Mutating a minibinder against a GST N-terminal domain protein

The target was a GST N-terminal domain-containing protein from Pseudomonadota, or possibly one domain of it: MFEPWSDDKKEFSSDSIKRTPEVQLEVDSATKSLALYYYQTCWFCGIVRATIERLNLNIELRDIHDNTGHLDRLVREGGSGVVPCLYIGNPGGTAEWLYESQDISNYLEERFGAKTLV

The starting design was a minibinder of 73 residues: DDEDEELIEMLEDFMRENGDDVEEFIDIIEDNDLDDDELIEALEDIFPESFKYASRREKRKFIRIIKKYAKKR

Backbone model:
């Protein structure tokens, strides 16, 4: 005779990916080399930030309106003051500057999207 | 595709705060035969905060989404 357990634990209120703590630690280590150049009212930046939230990523936010040093660096090193832009630091000291919200979201999905641990 | 539908949902949220400006932009699109440069200039004039630092490619994408929305209404 078997009694079914009552399962009153529900799915989370968001679509965010779930990972084991060990895998999430690896993801968080990888995202330490990333930063997003943005500002609060930027519509396309919102698209990227929604992707970051859904993929449960911890990425540094660099607001170009709050810190003119961020805008200056984005222009000088990235080549354009356009946002959103994902800064990708590499261990060899090189950096990549990925522009365009769709390209950024596709990059994050490809690198951190993967199977869902639910 | 799925991205366009997500963007339309974001536009509907945008309309709650910017509806008059979106309607103004739609009127400009419908009443005039503007090229891409003229549409982008109008976009930047009407929505300076939202698109000031957006790329040309993304501004054109937003214009496409607005046109798609306008046909549905």
């Amino acid at each position: 005779m078997f009694e079914p357990w009552s399962d009153d634990k529900k799915e989370f209120s968001s679509d965010s990916i779930k990972r084991t703590p060990e895998v999430q630690l690896e993801v968080d280590s990888a995202t330490k080399s990333l930063a997003l150049y943005y500002y609060q009212t930027c519509w396309f930046c919102g698209i990227v930030r929604a992707t970051i939230e859904r993929l449960n990523l911890n990425i540094e936010l660099r607001d170009i309106h709050d810190n003119t040093g961020h805008l200056d660096r984005l222009v000088r090193e990235g080549g354009s003051g356009v946002v959103p832009c994902l800064y990708i630091g590499n261990p060899g000291g090189t950096a990549e500057w990925l522009y365009e919200s769709q390209d950024i979201s596709n990059y994050l999905e490809e690198r951190f999207g993967a199977k869902t641990l639910v | 595709d799925d991205e366009d539908e997500e963007l339309i949902e974001m536009l509907e949220d945008f309309m709650r705060e910017n509806g008059d400006d979106v309607e103004e932009f739609i009127d400009i699109i419908e009443d005039n035969d503007l090229d891409d440069d003229e549409l982008i200039e109008a976009l930047e004039d009407i929505f300076p905060e939202s698109f000031k630092y957006a790329s040309r490619r993304e501004k054109r994408k937003f214009i496409r989404i607005i046109k798609k929305y306008a046909k549905k209404r």

The site centered on the target's W43, F44 and I47, a hydrophobic patch on a helix. Nearby lay target loops carrying Y39, T41, I64 and V83, and a polar stretch from E100 to N106. The binder met this surface with its first helix, its third helix and the loop leading into the third. All structures and effects described here came from computation, with no experimental measurement. Each step was made on the best design so far and judged against it.

The first step was E58L, in the binder's third helix. The glutamate lay against target F44, E100 and S101 and hydrogen bonded to both the backbone and the side chain of S101, although it sat close to the like charge of E100. The mutant was inferior by the score, and it could not be placed reliably on the target. Leucine removes the charge but has no polar tip, so the bonds to S101 probably mattered more than any repulsion.

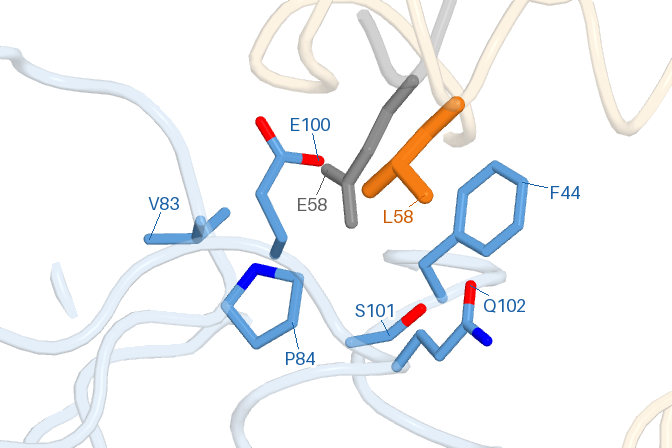
E58L is shown with the old side chain in gray, the new one in orange and target residues, including F44, E100 and S101, in blue. Throughout, dashed lines are the polar contacts of just the one model drawn; the discussion ignores those that don't recur across predictions.

R57S shortened the neighboring arginine, which rested on target E100 and formed a salt bridge with D103. The score hardly moved, and the starting design was retained. Serine only grazed E100 and made no bridge, suggesting that the ion pair contributed little.

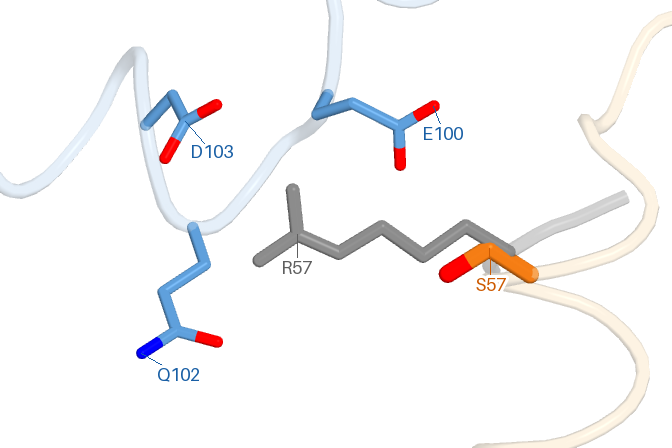
R57S is shown beside target E100, Q102 and D103.

In the binder's loop, E49Q altered a residue whose backbone hydrogen bonded to target Y39 and T41. Predicted stability was essentially unchanged, and the mutation was not kept. Glutamine made the same bonds, as one might expect for contacts formed by the main chain.

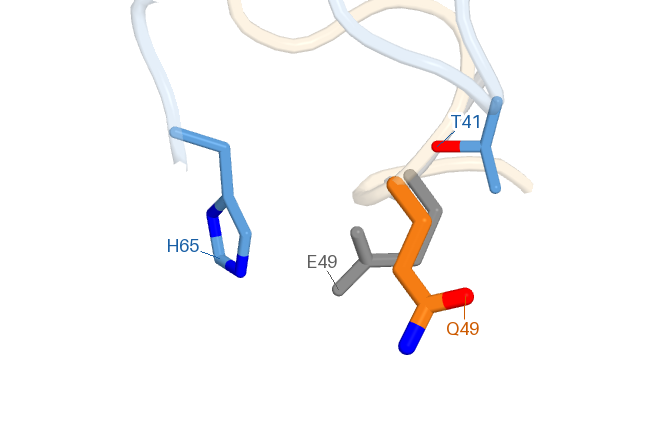
E49Q is shown with target T41 and H65.

E58V returned to the glutamate that lay on target F44 and E100 and bonded to S101. This variant was expected to be a much weaker binder, and no trustworthy pose emerged. Like leucine, valine cannot supply the side-chain hydrogen bonds. It is also shorter and branches close to the backbone, which suits a helix poorly and may explain the larger loss.

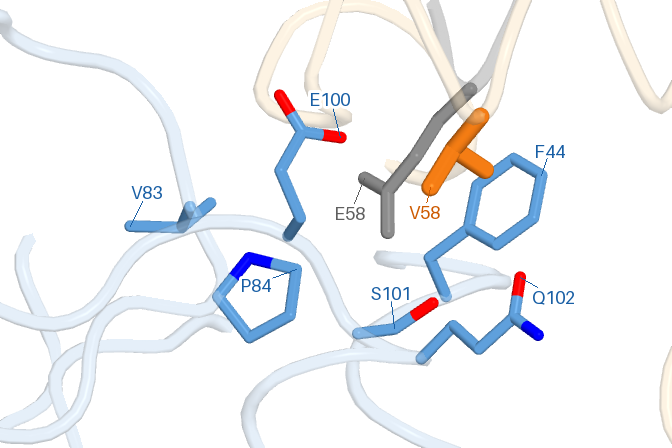
E58V is laid onto the earlier design's pose, near target F44, E100 and S101.

The next step, L7A/E58P, changed the same glutamate along with a leucine in the first helix that covered target W43 and I47. The pair was predicted to destabilize the complex, and the binder's placement was uncertain. A smaller hydrophobic side chain, the missing bonds to target S101 and a proline within a helix could each have contributed, but their effects could not be separated.

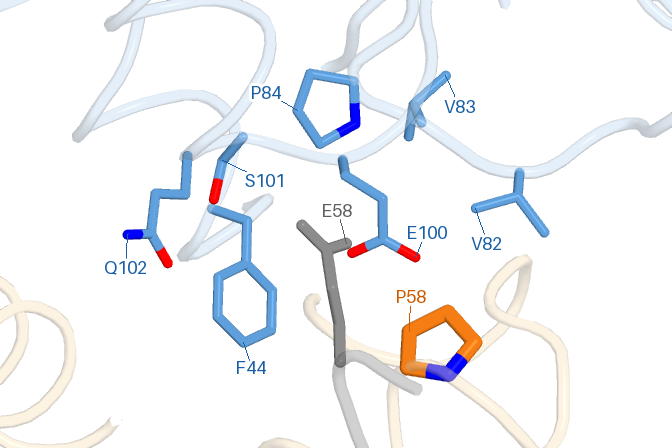
E58P is shown among target F44, E100, S101 and Q102.

K61R exchanged one basic residue for another in the third helix, where lysine lay along target F44 and hydrogen bonded to Q102. The two designs were about level by the score, so lysine stayed. Arginine simply leaned on Q102, without the hydrogen bond or the F44 contact, which implied some tolerance at this position.

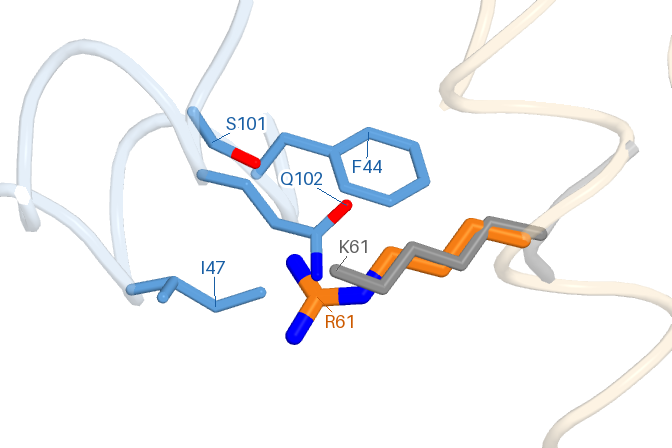
K61R is shown with target F44, I47, S101 and Q102.

F14L replaced a ring in the first helix that touched target W43. Binding was expected to be much the same, and the starting design remained the best so far. Leucine scarcely reached W43. Elsewhere, binder S50 gained a main-chain hydrogen bond with W43 and binder R57 lost its bridge to target D103, so small gains and losses may have cancelled.

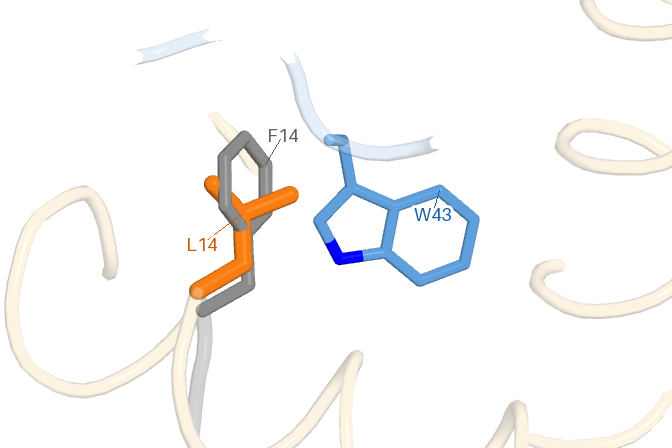
F14L is shown next to target W43.

S50F put an aromatic ring in the binder's loop, where serine had only brushed target Y39, T41, C42 and W43. The mutation was predicted to stabilize the complex and was carried forward. Phenylalanine settled against T41, while its backbone hydrogen bonded to Y39 and to the backbone of W43. The backbone of binder K52 also gained a bond to Y39, although the R57 salt bridge was lost. The larger side chain probably helped seat the loop closely enough for its main chain to pair with the target.

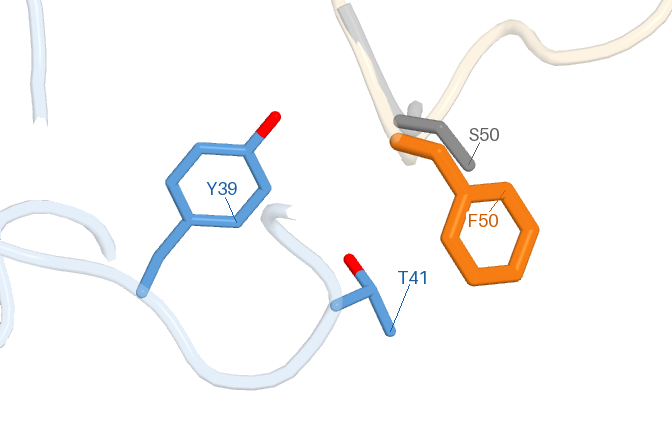
S50F is shown with target Y39 and T41.

Y53V was then made on the S50F design. The tyrosine lay against target Y39 and I64, and its backbone was hydrogen bonded to that of V83. By the score, valine was inferior. It kept the main-chain bond and touched Y39 and V83, but no longer reached I64. Binder K52 also lost its bond to Y39, while the R57 bridge returned. Valine seemed too short to span this part of the site.

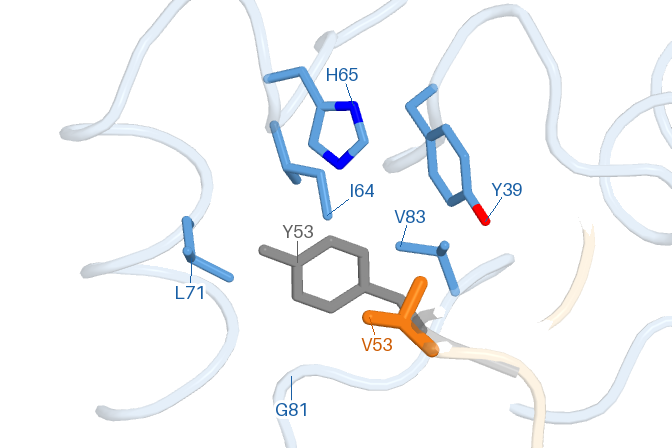
Y53V is shown among target Y39, I64, L71 and V83.

M10A/F50V trimmed two side chains at once. Binder M10 had covered target W43 and I47, while F50 had rested on T41 and made backbone bonds to Y39 and W43. The result was expected to be a weaker binder and was set aside. Alanine touched W43 but not I47. Valine kept the Y39 bond and contacted W43, yet lost both the T41 contact and the main-chain bond with W43. The R57 bridge reappeared here too. Poorer packing at either position could account for the loss.

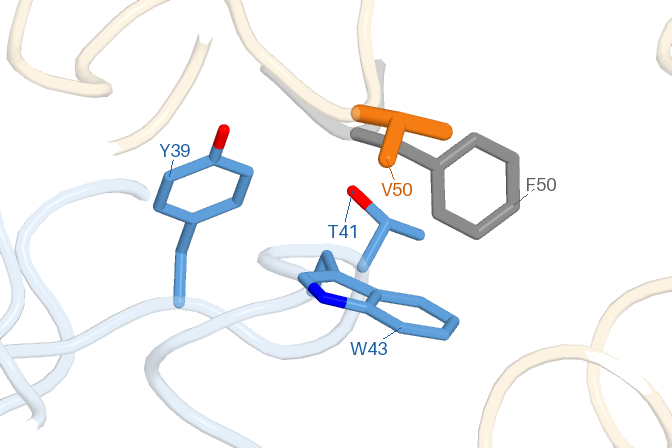
F50V is shown with target Y39, T41 and W43.

Y53R again replaced the loop tyrosine that lay on target Y39 and I64. This mutant was superior by the score and became the best design so far. Arginine preserved the backbone pairing with target V83, reached L71 and hydrogen bonded to the backbone of G81. Its length and its hydrogen-bond donors probably suited these loops, enough to offset the loss of binder E49's bond to target T41 and of binder E58's packing against target E100.

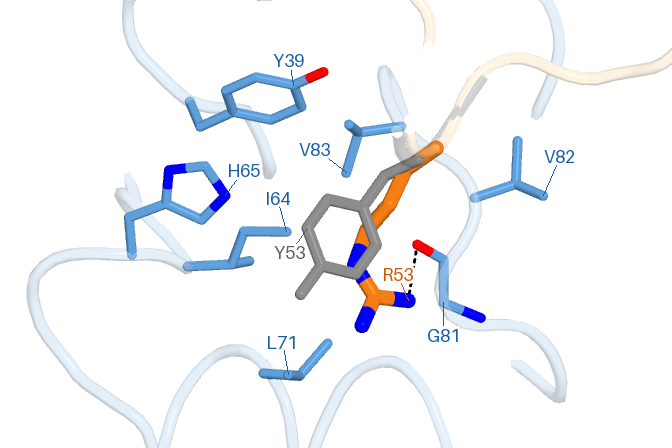
Y53R is shown among target Y39, I64, L71, G81 and V83.

F62Y added a hydroxyl to a ring in the third helix that sat against target W43 and F44. The change was predicted to destabilize the complex severely, and the model gave no dependable binding arrangement. The likely reason was that the ring occupied a snug hydrophobic space with neither room nor a partner for a polar group. Phenylalanine was retained.

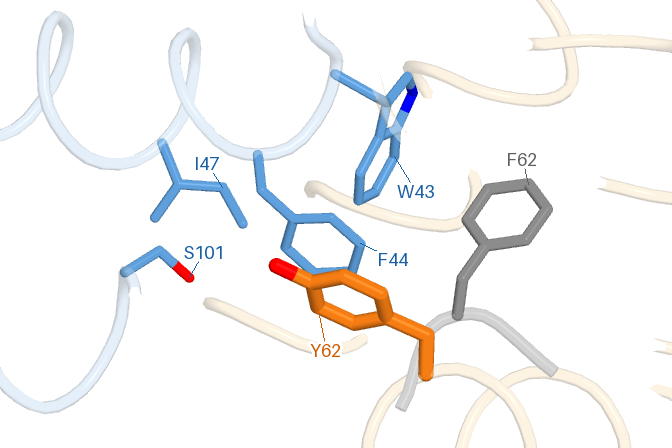
F62Y is laid onto the earlier design's pose, beside target W43, F44, I47 and S101.

Near the binder's N terminus, E3H changed a glutamate that touched target Q102. The histidine variant was expected to be a stronger binder, and it was adopted. It too touched Q102, so the contacts at this step did not explain the gain. Removing a negative charge near the target's acidic E100 and D103 was one possibility.

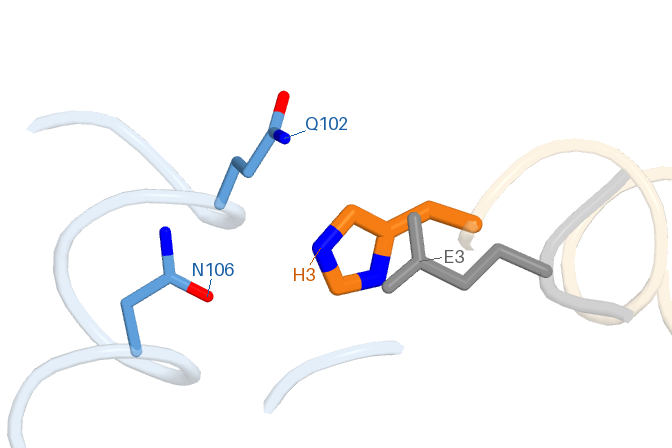
E3H is shown with target Q102 and N106.

R53E reversed the charge of the loop arginine, which in the current model lay across target Y39, I64 and L71. Glutamate proved inferior by the score. It kept the Y39 and I64 contacts and the backbone bond with target V83, and it added a hydrogen bond to H65, but it fell short of L71. Either the shorter reach or the negative charge may have been responsible.

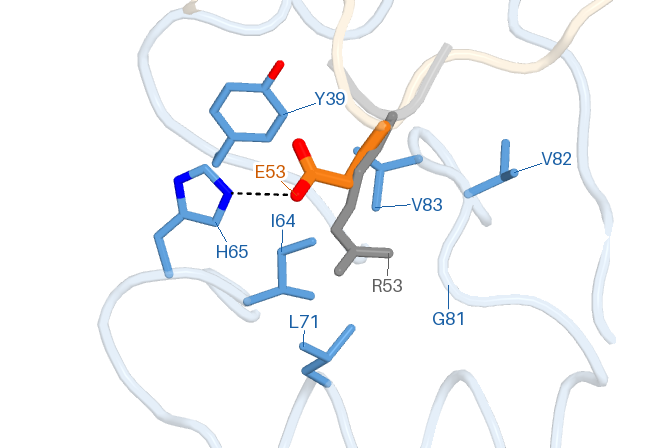
R53E is shown among target Y39, I64, H65, L71 and V83.

I8L/K52S combined a mutation at I8, which had no consistent contact with the target, with one at K52, whose backbone bonded to target Y39. Together they were predicted to stabilize the complex, and both were kept. Leucine likewise made no lasting contact, whereas serine retained the backbone bond and added a side-chain hydrogen bond to Y39. That bond was a plausible cause, but neither mutation was tested alone, and L8 might have acted through the binder's own fold.

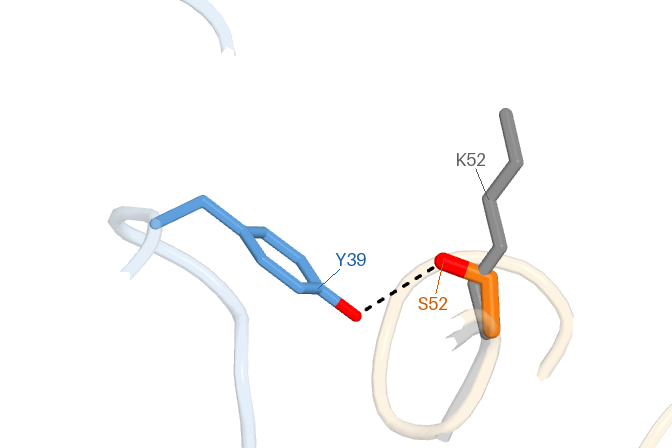
K52S is shown next to target Y39.

R53W placed an indole where arginine now contacted target Y39, I64, L71 and V83 and bonded to the backbone of G81. The score put this variant far below the best design so far. Tryptophan still touched Y39, I64 and L71, kept the main-chain pairing with V83 and bonded to target H65. However, the G81 bond was gone, as was the side-chain bond from binder S52 to Y39. Reaching L71 was evidently not enough, and the bulky, rigid ring may have disturbed the neighboring loop.

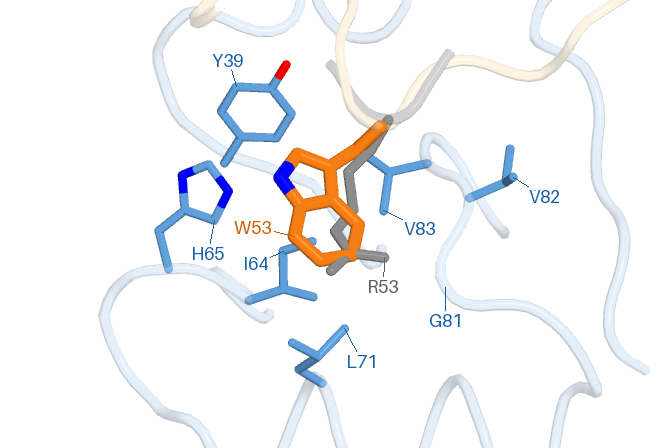
R53W is shown among target Y39, I64, H65, L71 and G81.

M10H changed the methionine in the first helix that lay over target W43, G46 and I47. Histidine was superior by the score and was carried forward. It covered the same residues and added a hydrogen bond to the backbone of W43, while binder E6 came into contact with I47. Binder F14 and E17 lost their contacts with target F2, and binder E49 lost a bond to target T41. Adding a polar anchor while preserving the packing apparently outweighed those losses.

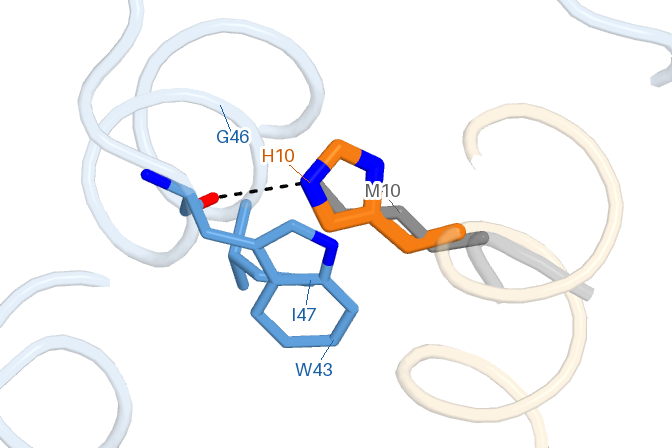
M10H is shown with target W43, G46 and I47.

The best design overall carried E3H/I8L/M10H/S50F/K52S/Y53R: DDHDEELLEHLEDFMRENGDDVEEFIDIIEDNDLDDDELIEALEDIFPEFFSRASRREKRKFIRIIKKYAKKR

It was expected to be a much stronger binder than the starting design, and its interface was modelled with confidence. In that model, binder H3 also hydrogen bonded to target N106. Binder R53 lay across target Y39, I64, L71 and V83, but its bond to G81, which had come and gone between models, was absent.

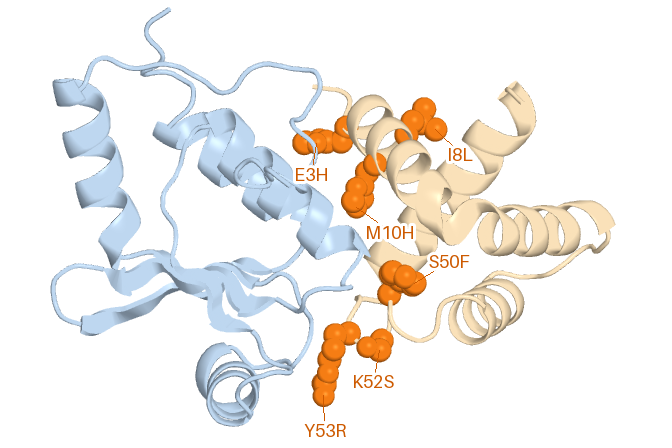
The whole final complex is shown with the target in pale blue, the binder in pale orange and the side chains that differ from the start as orange spheres.

Taken together, the predictions favored a binder that covered the target's W43, F44 and I47 with hydrophobic side chains, here L7, F51 and F62, and with a histidine at position 10 that could both pack and hydrogen bond. They favored a loop bonded through its main chain to target Y39, W43 and V83, with phenylalanine at binder position 50 and a long, flexible arginine at 53. Serine at 52 was favored in company with leucine at 8. At the polar edge, the preferred binder residues were glutamate at 58, bonded to target S101, and histidine at 3.

The substitutions tried at binder positions 14, 49, 57 and 61 made little difference, and the salt bridge to target D103 appeared dispensable. The changes to avoid, according to the predictions, were a nonpolar residue at 58, a hydroxyl on the ring at 62, shrinking 10 and 50 together, and valine, glutamate or tryptophan at 53.